The binder covers a patch of bacterial 6,7-dimethyl-8-ribityllumazine synthase where helices and their adjoining loops present phenylalanines and methionines among polar and charged side chains. It is a helical minibinder of 66 residues. Binding was never measured, and every structure and outcome here is a computed prediction.

Target sequence: MTQQPLHFGIIVAQFNHFITDKLLEGALETLEHRGIQKDNIEVIRVPGSFELSLAAKKMAKSKKFNALVCLGAVIRGETSHYDLVSREAASGIHSVSLEFEIPIGFGVVTAENMDQAMDRAGGKMGNKGSEAAQAALDMLRI

Starting binder: RRPLTREDLEDAGFYPQNIRFFKEKAAAGDFESIRSFLRLMGFADDDEQVERFIIGLAALERRLAQ

A model of the two together, with the target as the first chain:
Amino acid sequence: MTQQPLHFGIIVAQFNHFITDKLLEGALETLEHRGIQKDNIEVIRVPGSFELSLAAKKMAKSKKFNALVCLGAVIRGETSHYDLVSREAASGIHSVSLEFEIPIGFGVVTAENMDQAMDRAGGKMGNKGSEAAQAALDMLRI
Amino acid sequence: RRPLTREDLEDAGFYPQNIRFFKEKAAAGDFESIRSFLRLMGFADDDEQVERFIIGLAALERRLAQ
């Protein structure tokens, strides 16, 4: 099978963007290192992690992309909706991936505090965005 | 690595819970979370930058309270 250029869509939540921008940086570095051309990567931004699944569905329906990467950060704080946002993002993204048979790298950091979030966004625990991009690439091989 | 500016803190998009986290750490004499942020974002992380961060964070908190 001749190689066709692979097209990626990346959806980035703006909530906690100092974290999610580092996740995006890691995802982009991974895709480019693996040979994905910058012109074949489309990045869109959504308000928060709750909105990732709708955006993913819209992108999957467009038929323009071989794979998607969803990036978000949910940090436990004074608000009580942390668990809801985390669970709904994961469930919704998984449903889109199955419905459209499209790999979606899941790069949503769910953290108890700022240190944990920073550790996973390019700190000492690596970069969750890079891992999500790698997972999406690996799924394209099957 | 570059020096931290006031604009860099504004551009970080901190919410009150983020500000509270760093303030509580600093009040306990623990500056490693601030240094981790500075390093992650590509800033110098010496004692002067930590002080700039703390001062800038207090100023940002006052603006958000208005």

In the starting model, binder D11 and A12 in the first helix form backbone hydrogen bonds with target H17. In the following loop, F14 and Y15 rest against target F18 and F15, respectively. The second and third helices gather N18, F21, F22, F37 and L40 around target M114 and M118, while binder K25 and S33 make polar contacts with target D115.

Each variant is made from the best design so far, called the template, and compared with it. All mutations are in the binder.

## Variant 1: F21→Y

Here is the call for F21→Y: predicted binding is sharply down. F21, in the second helix, lies against target N113, M114 and D115, but the tyrosine variant cannot be placed reliably on the target. Tyrosine adds only a hydroxyl, which may lack room or a hydrogen-bond partner.

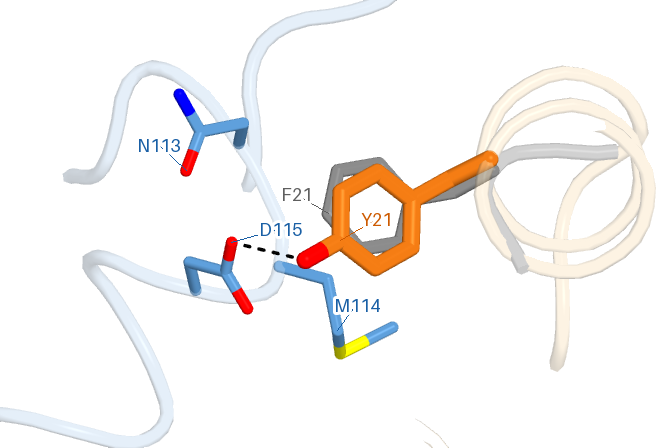
F21→Y, with the old side chain in gray, the new one in orange, and target N113, M114 and D115 in blue. Throughout, dashed lines are the polar contacts of just the one model drawn; the text follows the consensus of the predictions, so the two can differ.

## Variant 2: G13→T

Consider G13→T. Relative to the template, the computed affinity is greatly lowered. This loop glycine only grazes target H17, yet replacing it leaves the bound arrangement uncertain. Glycine allows backbone angles that a branched threonine resists, so the loop may lose its shape.

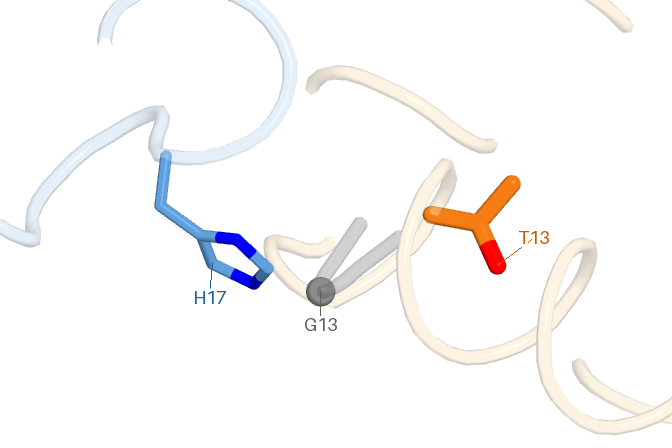
G13→T near target H17, with the variant laid onto the template's pose.

## Variant 3: A12→Q

Carrying A12→Q, the binder is predicted to interact far more weakly than the template does. A12, at the end of the first helix, makes a backbone hydrogen bond with target H17. Glutamine could in principle keep that bond, but no dependable complex emerges, suggesting that its longer side chain is hard to accommodate.

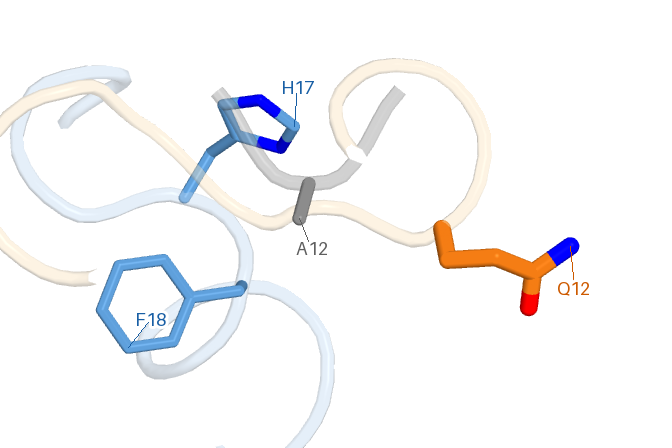
A12→Q overlaid on the template's pose, beside target H17 and F18.

## Variant 4: A12→F

With A12→F, binding is expected to fall far below that of the template. The alanine's hydrogen bond to target H17 again gives way to an uncertain placement. Since polar and aromatic replacements both fare badly, size is a likelier problem than polarity.

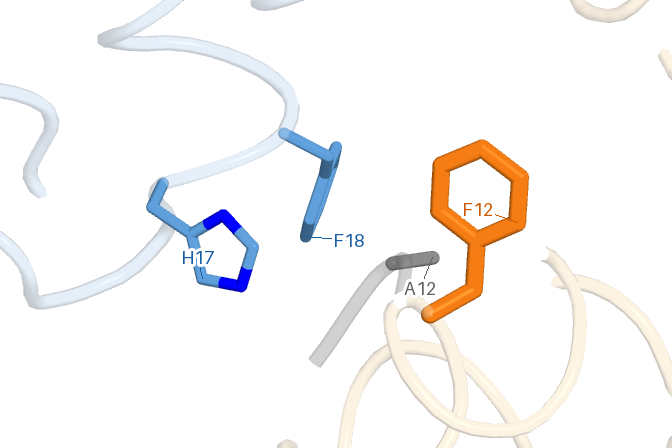
A12→F overlaid on the template's pose, beside target H17 and F18.

## Variant 5: F22→V

F22→V probably impairs binding severely, according to the prediction. From the second helix, F22 reaches target M114 and M118, whose flexible, sulfur-containing side chains suit an aromatic ring. The variant has no well-defined docking, perhaps because valine is too short to reach them and is also less comfortable in a helix.

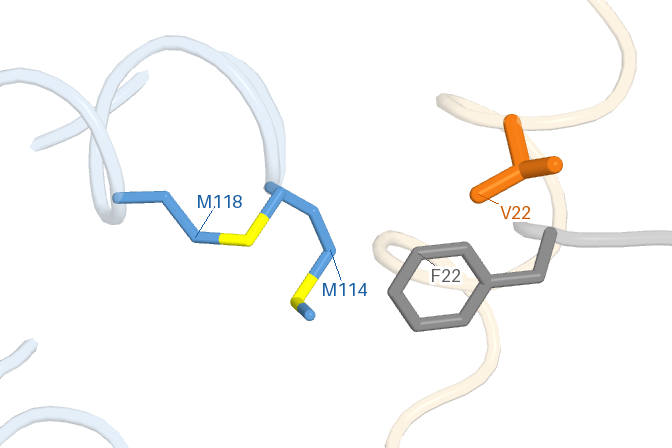
F22→V superposed on the template's pose, with target M114 and M118.

## Variant 6: L40→I

The call for L40→I is that modelled binding is steeply down. L40, in the third helix, nestles against target K22, M118 and G122 and forms a backbone hydrogen bond with that lysine. With isoleucine, none of these contacts can be trusted. The side chain is equally large but branches nearer the backbone, so shape appears to matter here.

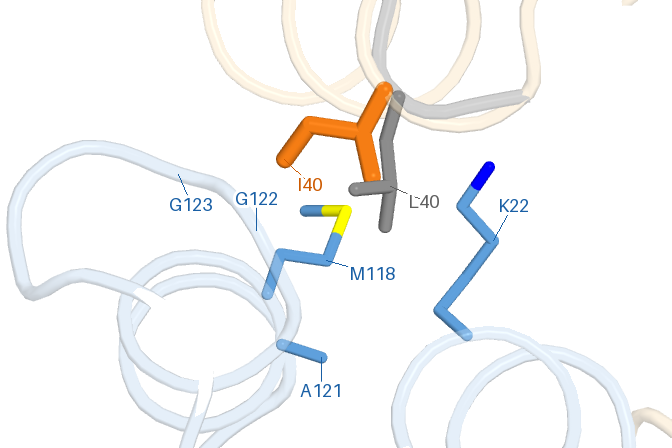
L40→I among target K22, M118, A121, G122 and G123.

## Variant 7: F14→R

Consider F14→R. Predicted affinity is much lower than the template's. The loop's F14 meets target F18 in an aromatic contact, whereas the arginine variant finds no convincing position. A flexible, charged side chain is probably a poor substitute on this nonpolar surface.

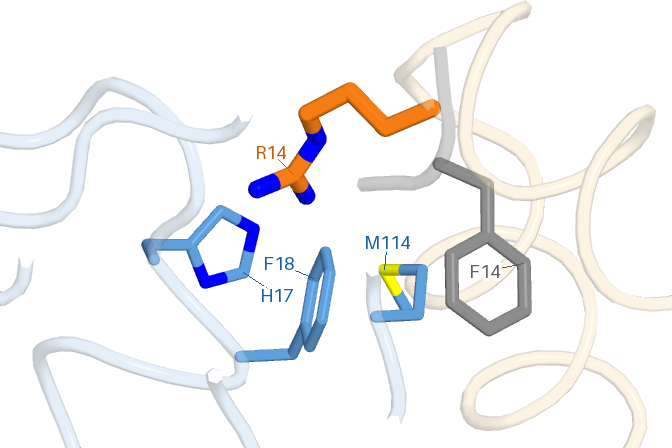
F14→R laid onto the template's pose, with target H17, F18 and M114.

## Variant 8: F21→E

Carrying F21→E, the binder forms a far weaker modelled interaction than the template. The ring that covered target N113, M114 and D115 is gone, and the docking becomes unreliable. Glutamate may repel the target's aspartate, though the tyrosine result suggests a broader preference for a wholly nonpolar ring.

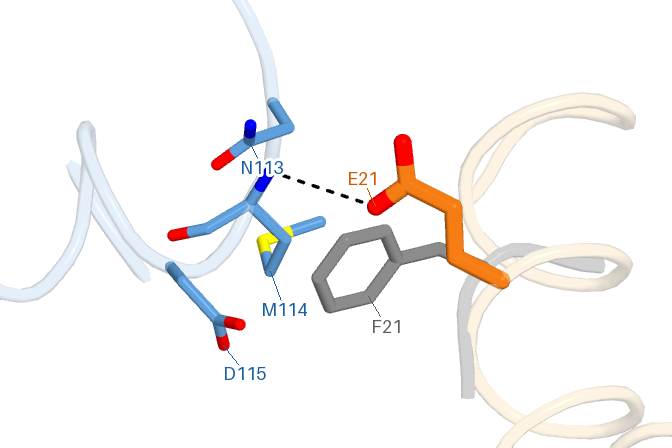
F21→E beside target N113, M114 and D115.

## Variant 9: G13→D

Once G13→D is introduced, binding is expected to decrease greatly. Aspartate might seem a useful partner for target H17, which the glycine just brushes, but no credible bound structure results. Together with the threonine variant, this points to a loop that needs glycine's flexibility or tiny size.

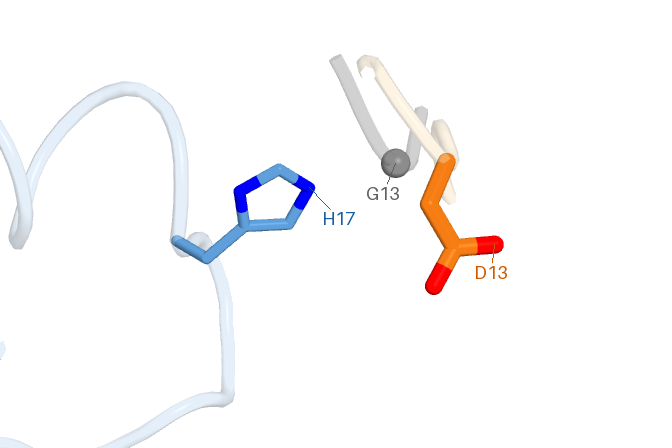
G13→D beside target H17.

## Variant 10: F22→W

F22→W is predicted to impair binding heavily. Tryptophan remains aromatic, yet the phenylalanine's fit against target M114 and M118 is replaced by an unresolved interface. With valine apparently too small and tryptophan too large, the space seems closely matched to phenylalanine.

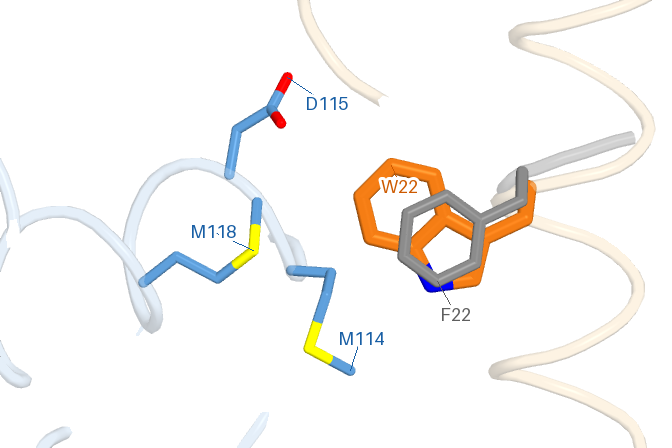
F22→W with target M114, D115 and M118.

## Variant 11: L40→Y

Here is the call for L40→Y: computed binding is down. Leucine fits against target K22, M118 and G122, while the tyrosine variant's position is in doubt. A long, rigid ring may crowd the target backbone here. The contacts do not explain why the loss is milder than with isoleucine.

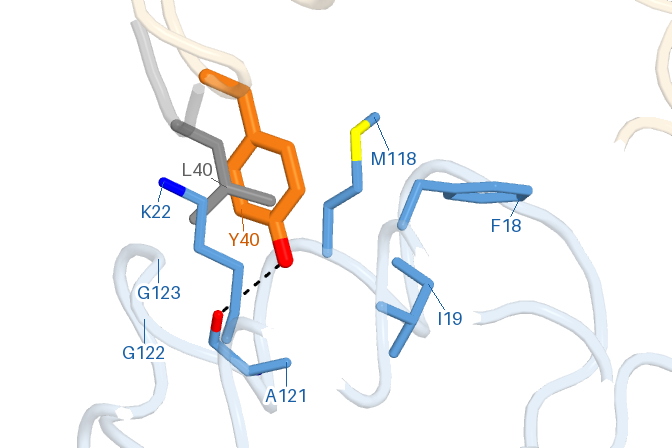
L40→Y with nearby target residues, including F18, K22, M118 and G122.

## Variant 12: N18→M

Consider N18→M. Against the template, expected affinity is lowered by a wide margin. N18, in the second helix, touches target F18 and M114. Those neighbours might seem to invite methionine, but the variant yields no trustworthy complex. Asparagine's compact shape or its capacity for hydrogen bonding may matter more than added hydrophobic surface.

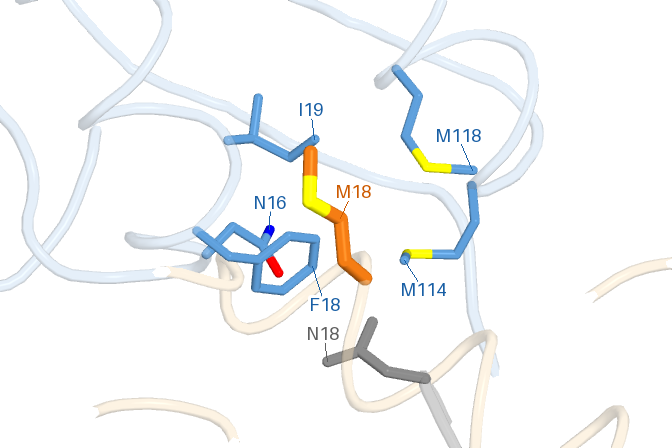
N18→M superposed on the template's pose, with target N16, F18, I19, M114 and M118.

## Variant 13: A44→E

Carrying A44→E, the binder is predicted to interact far more strongly than the template does. Neither alanine nor glutamate makes a persistent target contact from this loop position, so direct contacts do not explain the gain. An effect on the binder's own conformation or charge is possible. A44→E is carried forward in the new template.

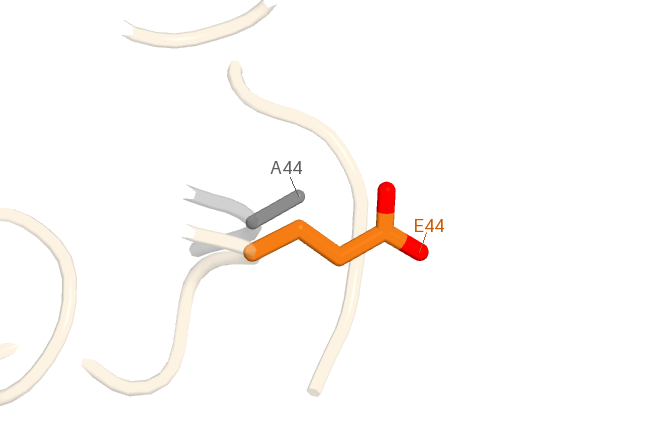
A44→E, with no target residue close enough to be drawn.

## Variant 14: F14→M

Once F14→M is added, binding is expected to drop far below that of the new template. Phenylalanine leans on target F18, but methionine keeps no steady hold on the target. The backbone hydrogen bond between binder A12 and target H17 also disappears, suggesting that the ring helps position the neighbouring backbone.

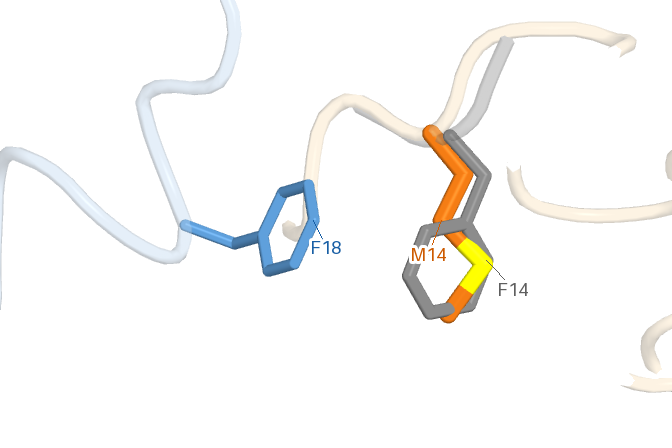
F14→M beside target F18.

## Variant 15: Q17→A

Q17→A probably makes no real difference to binding, as modelled. In the template, this second-helix glutamine touches target E78 and hydrogen-bonds to its backbone. Alanine keeps the contact but loses the bond, which may be worth little because water can satisfy the same groups. The template retains Q17.

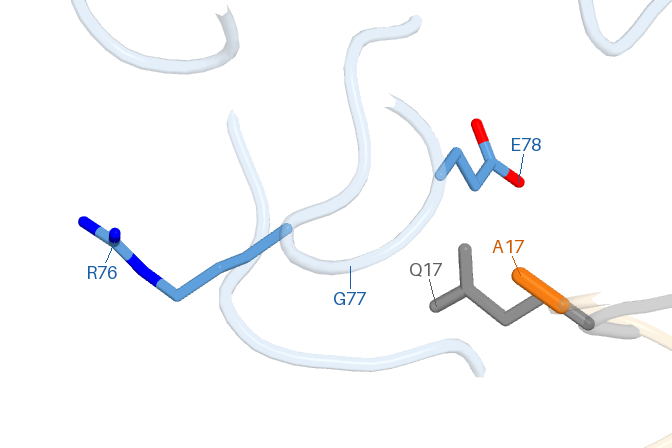
Q17→A with target R76, G77 and E78.

## Variant 16: Y15→N

The call for Y15→N is that predicted binding is up. The loop's tyrosine rests against target F15. Asparagine preserves that contact and adds a hydrogen bond to target N16, a plausible source of the gain, since a short amide can both donate and accept such bonds. Y15→N joins A44→E in the template.

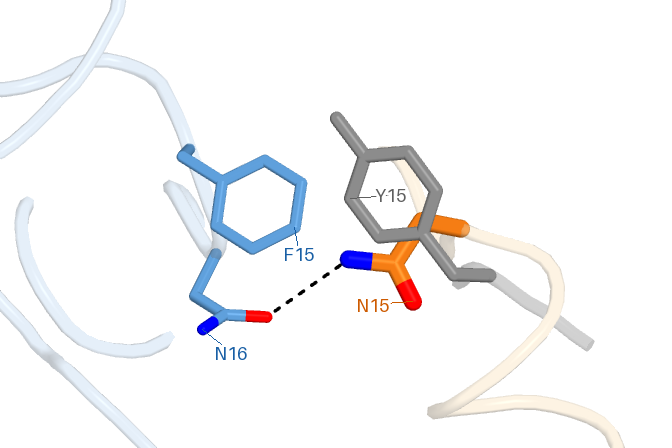
Y15→N beside target F15 and N16.

## What the predictions favor

The best design carries Y15→N + A44→E. It is predicted to bind far better than the starting binder, and its interface is modelled with confidence.

Final binder: RRPLTREDLEDAGFNPQNIRFFKEKAAAGDFESIRSFLRLMGFEDDDEQVERFIIGLAALERRLAQ

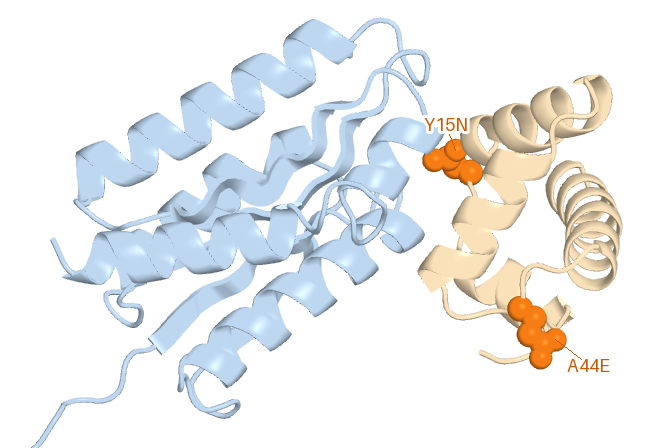
The final complex, with the target in pale blue, the binder in pale orange, and the side chains from Y15→N + A44→E as orange spheres.

The predictions favor closely fitted nonpolar side chains over the target's phenylalanine and methionine patch. That means binder F14 against target F18, binder F21 against target M114 and D115, binder F22 against target M118, and binder L40 against target K22, M118 and G122.

Around these, they favor small or compact residues. Binder A12 keeps its backbone bond to target H17, G13 probably shapes the loop, and binder N15 and N18 both hydrogen-bond to target N16 in the final model. Binder S33 retains its bond to target D115, although no variant tests it. Binder position 17 tolerates alanine, and glutamate is preferred to alanine at position 44 despite making no steady contact.

The changes to avoid, on these predictions, are added bulk at binder positions 12 and 13, loss of the ring at 14, methionine at 18, polar groups at 21, and altered size or branching at 22 and 40. At this interface, even a chemically conservative substitution can carry a large predicted cost.